# Tuning a helical minibinder against Peptidase S1

A phenylalanine sits just past two aspartates on a loop of the target, Peptidase S1 from Gammaproteobacteria. The site also takes in neighboring strands and a helix near the N-terminus.

Target sequence: MSLETRTFTLAALVSSGLLLGTGGAALAAKGGDASQQPNWMGTPLYETVELTSGFDDDPYTVDLDAGGDGSVDESLAPGCAGNINLEKPDVDLNYESGDYPLFITVNSSADTTLVVYGPEGRWYCNDDFGSSDPMVVFHNPQSGNYNIWVGVYEGSSNPDATLTFTEINPM

Starting binder, 75 residues: MEELLARLRPLLDEVFGLMLEAGGDNIEYDYLFNNYLVIKAAAFKAVSDPRDRARLARFFEREYAAYYREYLRRR

Predicted starting complex, target first:
């Protein structure tokens, strides 16, 4: 993607996708207008993780192969991109929240993306975070079911990736 | 690089403005904060030169620090 294309996408994201007003087309039809919404009710491919805030095994990691045969784009939510399994999540998290933030990150040598469906019914997407690792952050996480996909930006490969849940700020 | 930073400033002003309106202790803030992270990620994908990436990192640090000072002042 060219610099101009990425800059245009960045500007369009802020103008339409940040709940800024009546013209928020990227978020206009929550849940109903995404033509290919990932099936969050599918049985996760790798694991259903059970964590309670303050968990001892922090960070908690899941090794997986990223990617899938479907794709997402910003019609789902700001920052969504890449190839994922549209039929089921890679990982579900059942989280009992407390006083700590929750960070969800992906580490891989490949160019991966992160897609999260929160218990409140909102989609969160992100790709590389400065140094190449996608991240989604909940400063005020809700208890409930989180559905997670690790995607691949380009190609049909399924590279190795490590999905991480942590309450310790990796930033 | 100068042109990218000039384009980023109004975007960050707007998203940080919304974050200040939402406050810090709710799910609306979390949604806005993650959209800020998306802007940051997109900016870094547009820049490959290590020196320019270091400059971009310092830019984001300064802008977030300014936002956070205002956030604390309003609490």
């Amino acid at each position: 993607m060219s610099l101009e294309t990425r800059t245009f996408t960045l500007a369009a994201l802020v103008s339409s996708g940040l709940l800024l007003g009546t013209g928020g087309a990227a978020l206009a039809a929550k849940g109903g207008d995404a033509s290919q919404q990932p099936n969050w009710m599918g049985t996760p491919l790798y694991e259903t993780v059970e964590l309670t805030s303050g968990f001892d095994d922090d960070p908690y990691t899941v090794d997986l192969d990223a990617g899938g045969d479907g794709s997402v784009d910003e019609s789902l939510a700001p920052g969504c991109a890449g190839n994922i399994n549209l039929e089921k999540p890679d990982v579900d998290l059942n989280y009992e929240s407390g006083d700590y933030p929750l960070f969800i990150t992906v580490n891989s040598s490949a160019d991966t993306t992160l897609v999260v469906y929160g218990p409140e019914g909102r989609w969160y997407c992100n790709d590389d975070f400065g140094s190449s690792d996608p991240m989604v952050v909940f400063h005020n996480p809700q208890s409930g079911n989180y559905n997670i996909w690790v995607g691949v930006y380009e190609g049909s490969s399924n590279p190795d990736a490590t999905l991480t849940f942590t309450e310790i700020n990796p930033m | 690089m100068e042109e990218l930073l000039a384009r980023l400033r109004p975007l960050l002003d707007e998203v940080f403005g919304l974050m200040l309106e939402a406050g810090g202790d709710n799910i609306e803030y979390d949604y806005l904060f993650n959209n800020y992270l998306v802007i940051k990620a997109a900016a870094f994908k547009a820049v490959s030169d290590p020196r320019d990436r270091a400059r971009l990192a310092r830019f984001f640090e300064r802008e977030y620090a300014a936002y956070y000072r205002e956030y604390l002042r309003r609490r």

The binder's second helix lay across the site and supplied most of the contacts. All structures, and all verdicts on whether a mutation helped, hurt or made no difference, came from computation rather than measurement.

## Trial 1: N34V+A41Y

N34V+A41Y sharply decreased predicted affinity, and the complex could not be modelled reliably. Binder Asn34 had hydrogen-bonded to the backbone of target Val137, which a valine side chain cannot do. Tyrosine also added considerable bulk where binder Ala41 had met target Asp127. Either change could have been responsible.

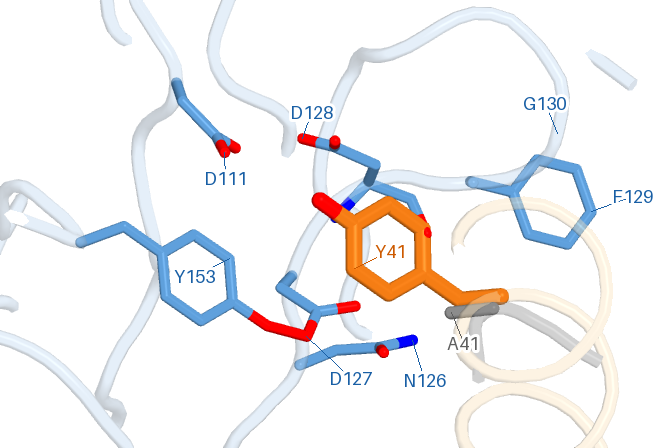
A41Y is overlaid on the earlier pose near target Asp127 and Phe129, with the old side chain gray, the new one orange and target residues blue. Throughout, dashed lines are the polar contacts of just the one model drawn; only those that persist from model to model count as bonds in the text.

## Trial 2: N35Q+A41S

With N35Q+A41S, predicted binding was stronger, and the pair became part of the running best. Binder Asn35 had only grazed target Pro78, whereas the longer glutamine rested against it and reached the backbone of target Ala11 with a hydrogen bond. Binder position 41 stayed small but exchanged target Asp127 for Phe129. These gains may have outweighed a lost salt bridge between binder Lys45 and target Asp128.

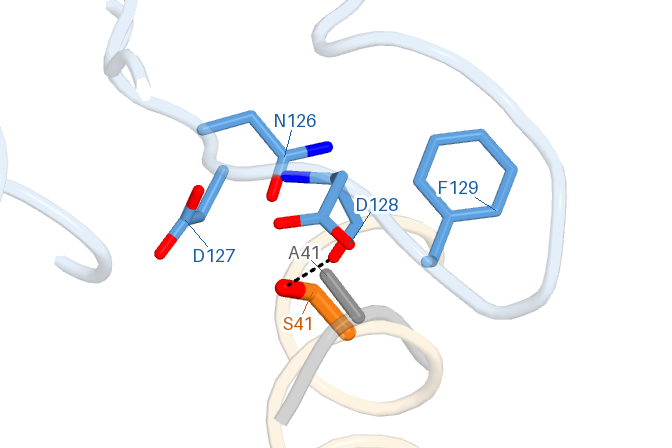
A41S is shown with target Asn126, Asp127, Asp128 and Phe129.

## Trial 3: R7Y+F33A

The R7Y+F33A variant was expected to be a much weaker binder, with no dependable placement on the target. Binder Arg7 had merely brushed the target loop around Leu19, while binder Phe33 had covered target Val137 and His139. Removing that ring seems the likelier cause, though neither mutation was tested alone.

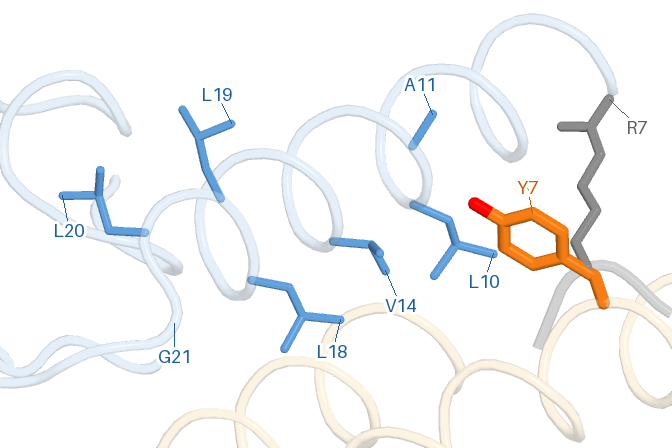
R7Y is shown near target Leu18, Leu19 and Leu20.

## Trial 4: S41V+A43I

Predicted affinity fell steeply with S41V+A43I. Binder Val41 touched target Asp127 as well as Phe129, and binder position 43 remained marginal, skimming target Leu13 instead of Leu19. However, the binder moved, and its first helix lost contacts with target Leu3 and Leu10. The larger, branched side chains may have disturbed its seating.

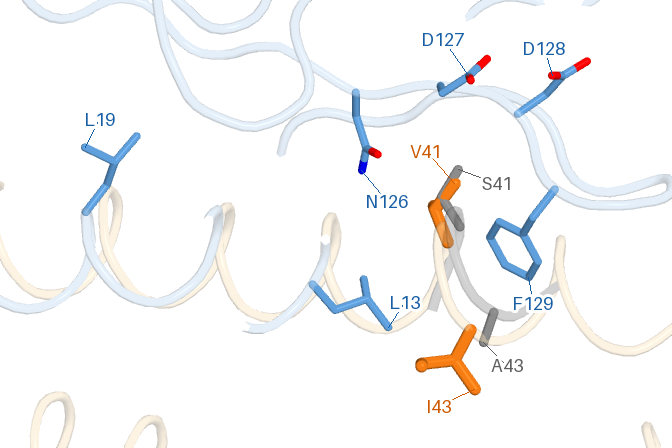
S41V+A43I is shown with target Leu13, Leu19, Asp127 and Phe129.

## Trial 5: E14P+L37Y

E14P+L37Y made predicted binding much weaker. Binder Tyr37 leaned on target Met135, which the leucine had scarcely reached, but binder Pro14 gave up the glutamate's contact with target Leu10. The binder shifted, and other contacts from its first helix disappeared. Proline lacks the backbone hydrogen donor a helix needs, so distortion is a plausible explanation.

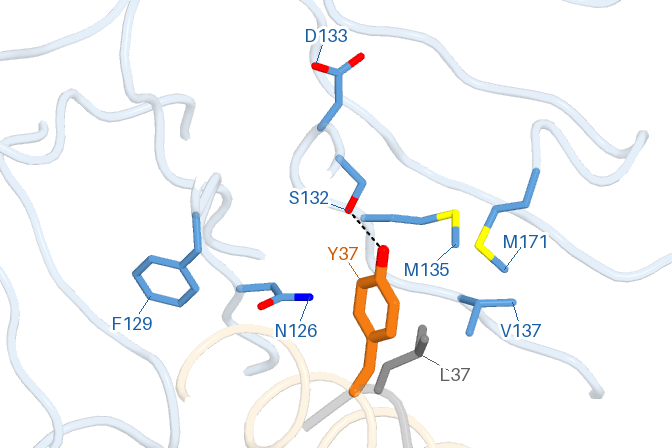
L37Y is shown among target Asn126, Phe129, Met135 and Val137.

## Trial 6: D30G+A43V

For D30G+A43V, predicted affinity decreased greatly, and no trustworthy complex emerged. Binder Asp30 had hydrogen-bonded to the backbone of target His139 and Asn140 while lying against Phe138. Glycine has no side chain to do this and tends to destabilize helices. Binder Ala43 had hardly met the target, so suspicion falls mainly on position 30.

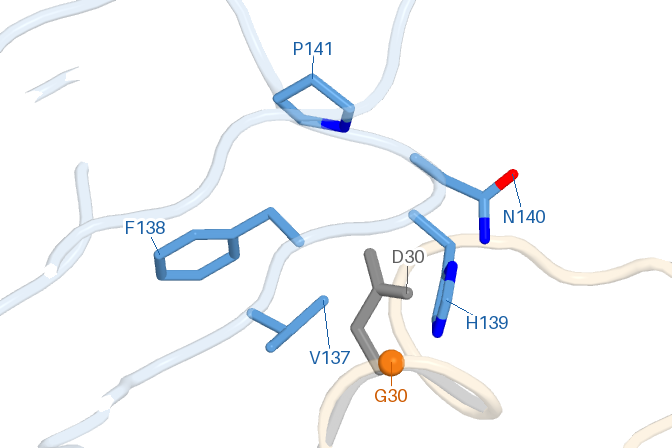
D30G is overlaid on the earlier pose beside target Phe138, His139 and Asn140.

## Trial 7: L18E+N34F

L18E+N34F was expected to bind far more weakly, and its position on the target was uncertain. Glutamate put a charge where binder Leu18 had nestled against target Leu3, Arg6 and Leu10. Phenylalanine removed the side chain of binder Asn34, the hydrogen-bond partner of the target Val137 backbone. As in trial 1, that loss may have mattered, but a second mutation clouded the picture.

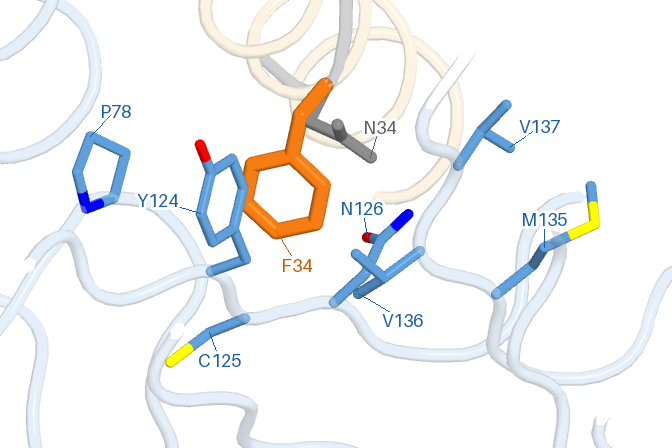
N34F is overlaid on the earlier pose near target Tyr124, Val136 and Val137.

## Trial 8: I27L+E28P

A large decrease in predicted affinity followed I27L+E28P. Binder Leu27 kept the isoleucine's contact with target Glu120. Binder Pro28 lost the glutamate's salt bridge to target Arg122, although it also escaped a nearby like charge, target Glu4. Binder Gln35 left target Pro78 too, so proline may have altered the helix beyond its own position.

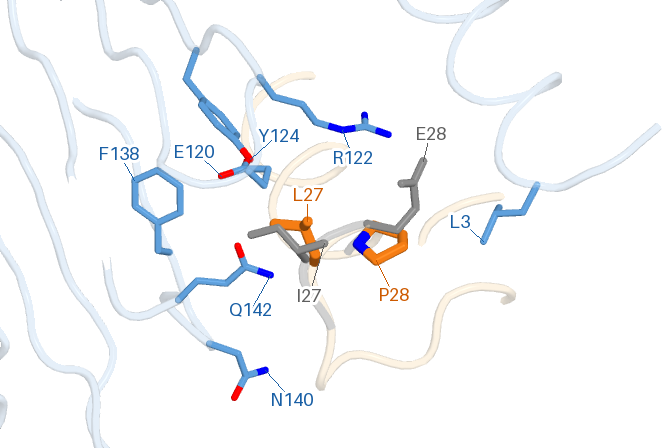
I27L+E28P is shown with target Leu3, Glu120 and Arg122.

## Trial 9: N26H+Y31W

N26H+Y31W increased predicted affinity, and both mutations joined the running best. Binder Trp31 kept the tyrosine's contacts with target Thr7, Arg122 and Tyr124, extended to Pro78, and hydrogen-bonded to the Trp123 backbone. An indole suits such a spot because it combines a broad face with a hydrogen donor.

Binder His26 rested against target Asn140, replacing a hydrogen bond from the binder's backbone. Elsewhere, binder Ser41 gained a hydrogen bond to target Asp127, while binder Gln35 lost touch with target Ala11.

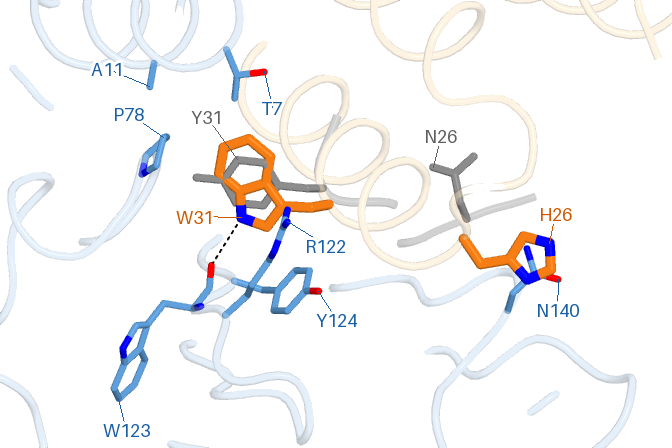
N26H+Y31W is shown with target Pro78, Arg122, Trp123, Tyr124 and Asn140.

## Trial 10: E28Q+K40L

Predicted binding was essentially unchanged by E28Q+K40L, so the running best stood. Binder Gln28 replaced the salt bridge to target Arg122 with a hydrogen bond, and binder Leu40 lay against target Phe129 as the lysine had. Although the binder shifted, both partners were retained, suggesting that neither charge was essential.

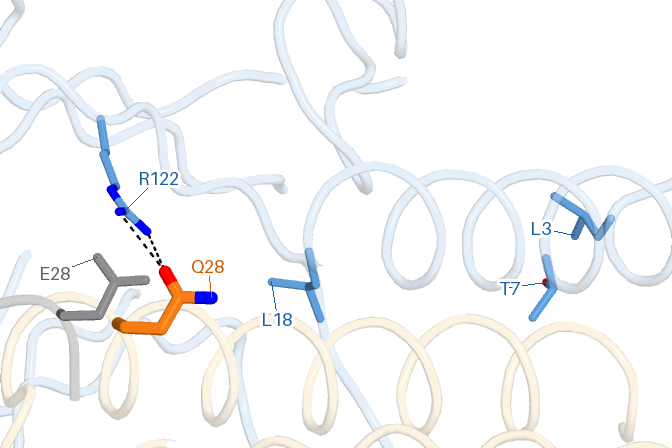
E28Q is shown near target Leu3, Thr7 and Arg122.

## Trial 11: V38L+F44W

V38L+F44W gave a much weaker predicted binder. Binder Leu38 kept target Pro78 and Gly79 and added Asn126. Binder Trp44 stayed by target Gly130 but traded Phe129 for Ser131, and binder Arg53 lost its hydrogen bond to the Gly130 backbone. The larger side chains perhaps spoiled the fit against this loop.

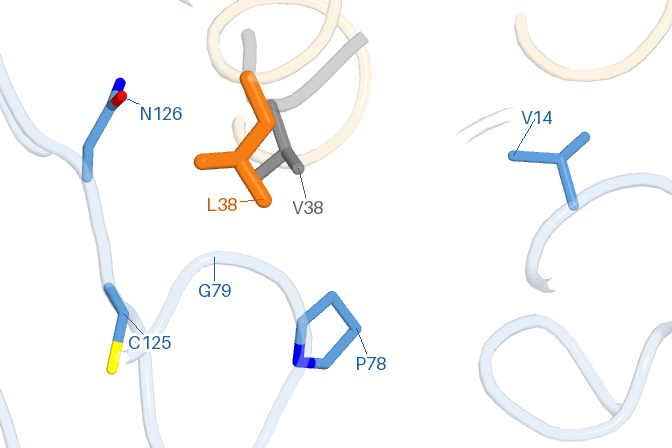
V38L is shown with target Pro78, Gly79 and Asn126.

## Trial 12: H26D+W31Y

Predicted affinity decreased with H26D+W31Y. Binder Asp26 stayed against target Asn140 and added a hydrogen bond to it. Binder Tyr31 retained target Arg122 and Tyr124 but lost Thr7, Pro78 and the bond to the Trp123 backbone. Binder Ser41 also released target Asp127. The new bond apparently did not offset these losses.

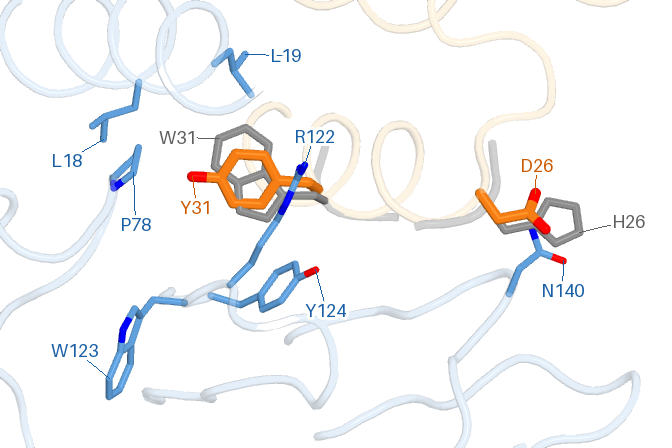
H26D+W31Y is shown with target Pro78, Trp123, Tyr124 and Asn140.

## Trial 13: W31Y+S41A

W31Y+S41A was expected to be a weaker binder than the running best. Binder Tyr31 shed the same contacts as in trial 12, which supports a role for tryptophan without isolating it. Lacking serine's hydroxyl, binder Ala41 lost hydrogen bonds to target Asp127 and the Asp128 backbone, along with the Phe129 contact. Binder Lys45 gained a hydrogen bond to target Tyr153, seemingly too little to compensate.

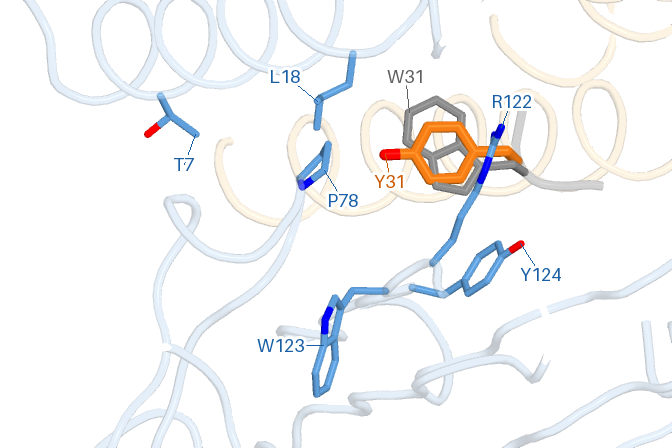
W31Y is shown near target Thr7, Pro78, Arg122, Trp123 and Tyr124.

## Trial 14: E28D+D30L

With E28D+D30L, predicted binding was far weaker, and the modelled arrangement was unreliable. Aspartate kept the charge of binder Glu28 but shortened its reach toward target Arg122. Leucine could not reproduce the hydrogen bonds from binder Asp30 to the backbone of target His139 and Asn140. Together with trial 6, this suggests that position 30 needs a short hydrogen-bond acceptor.

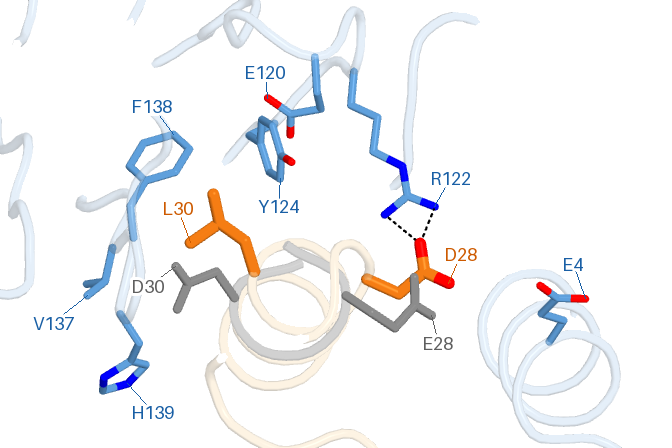
E28D+D30L is shown with target Arg122, Phe138 and His139.

## Trial 15: E14N+L37V

E14N+L37V caused a large drop in predicted affinity. Binder Asn14 made no lasting contact where glutamate had formed a salt bridge with target Arg6. Binder Val37 fell short of target Phe129 and Val137, both of which leucine had reached. The binder moved, and its Ser41 swapped bonds to target Asp127 and Asp128 for one to Asn126. Either shortened side chain may have unsettled the interface.

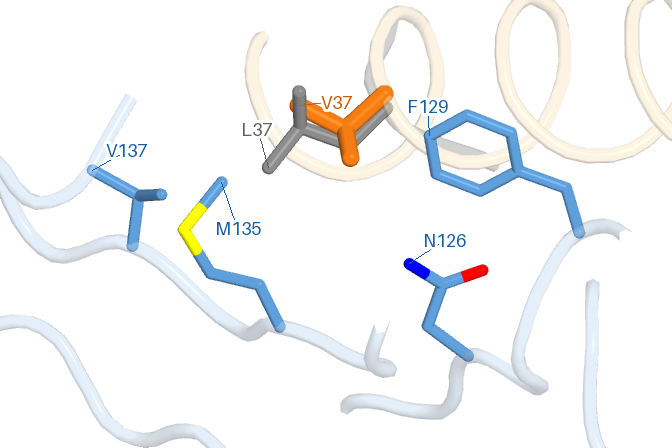
L37V is shown among target Asn126, Phe129, Met135 and Val137.

## Trial 16: I27T+I39V

Predicted binding weakened with I27T+I39V. Binder Thr27 kept target Glu120 and formed a hydrogen bond with Gln142, but lost the isoleucine's contact with Arg122. Binder Val39 met target Leu18 instead of Val14. Both mutations trimmed nonpolar surface, which probably cost more than the new bond returned.

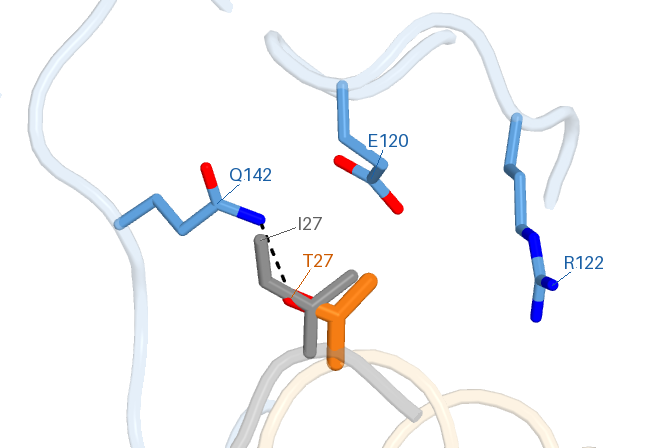
I27T is shown with target Glu120, Arg122 and Gln142.

## The final design

The best design overall came from trial 9 and carried N26H+Y31W+N35Q+A41S. It was expected to be a much stronger binder than the start, and its interface was modelled with confidence.

Final sequence: MEELLARLRPLLDEVFGLMLEAGGDHIEYDWLFNQYLVIKSAAFKAVSDPRDRARLARFFEREYAAYYREYLRRR

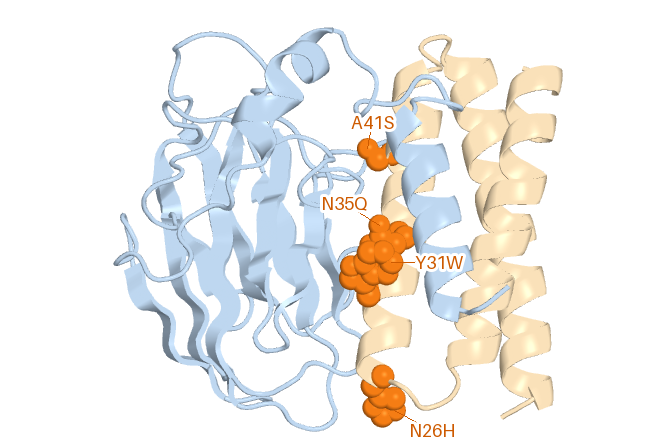
The final complex shows the target in pale blue and the binder in pale orange, with side chains that differ from the start as orange spheres.

## What this target wants from a binder

Because mutations came in pairs, preferences at single positions remain inferences. The predictions favor a second helix that hydrogen-bonds to the target's backbone: binder Asp30 to His139 and Asn140, Trp31 to Trp123, and Asn34 to Val137. They also favor a small hydroxyl-bearing residue at binder position 41, where serine engages target Asp127 and Asp128.

Around these anchors, the predictions favor well-fitted nonpolar side chains. Binder Phe33 covers target Val137 and His139, Leu37 and Phe44 meet target Phe129, and Val38 sits against target Pro78. Binder Ile27 and Ile39 supply bulk at the flanks, while His26 and Gln35 were carried forward beside target Asn140 and Pro78. Binder Glu14 pairs with target Arg6, whereas the charges at binder positions 28 and 40 appear negotiable.

The predictions argue against proline or glycine in the contacting helices, nonpolar replacements for binder Asp30 or Asn34, extra bulk at positions 38, 41 and 44, and trimming the side chains at 27, 33, 37 and 39.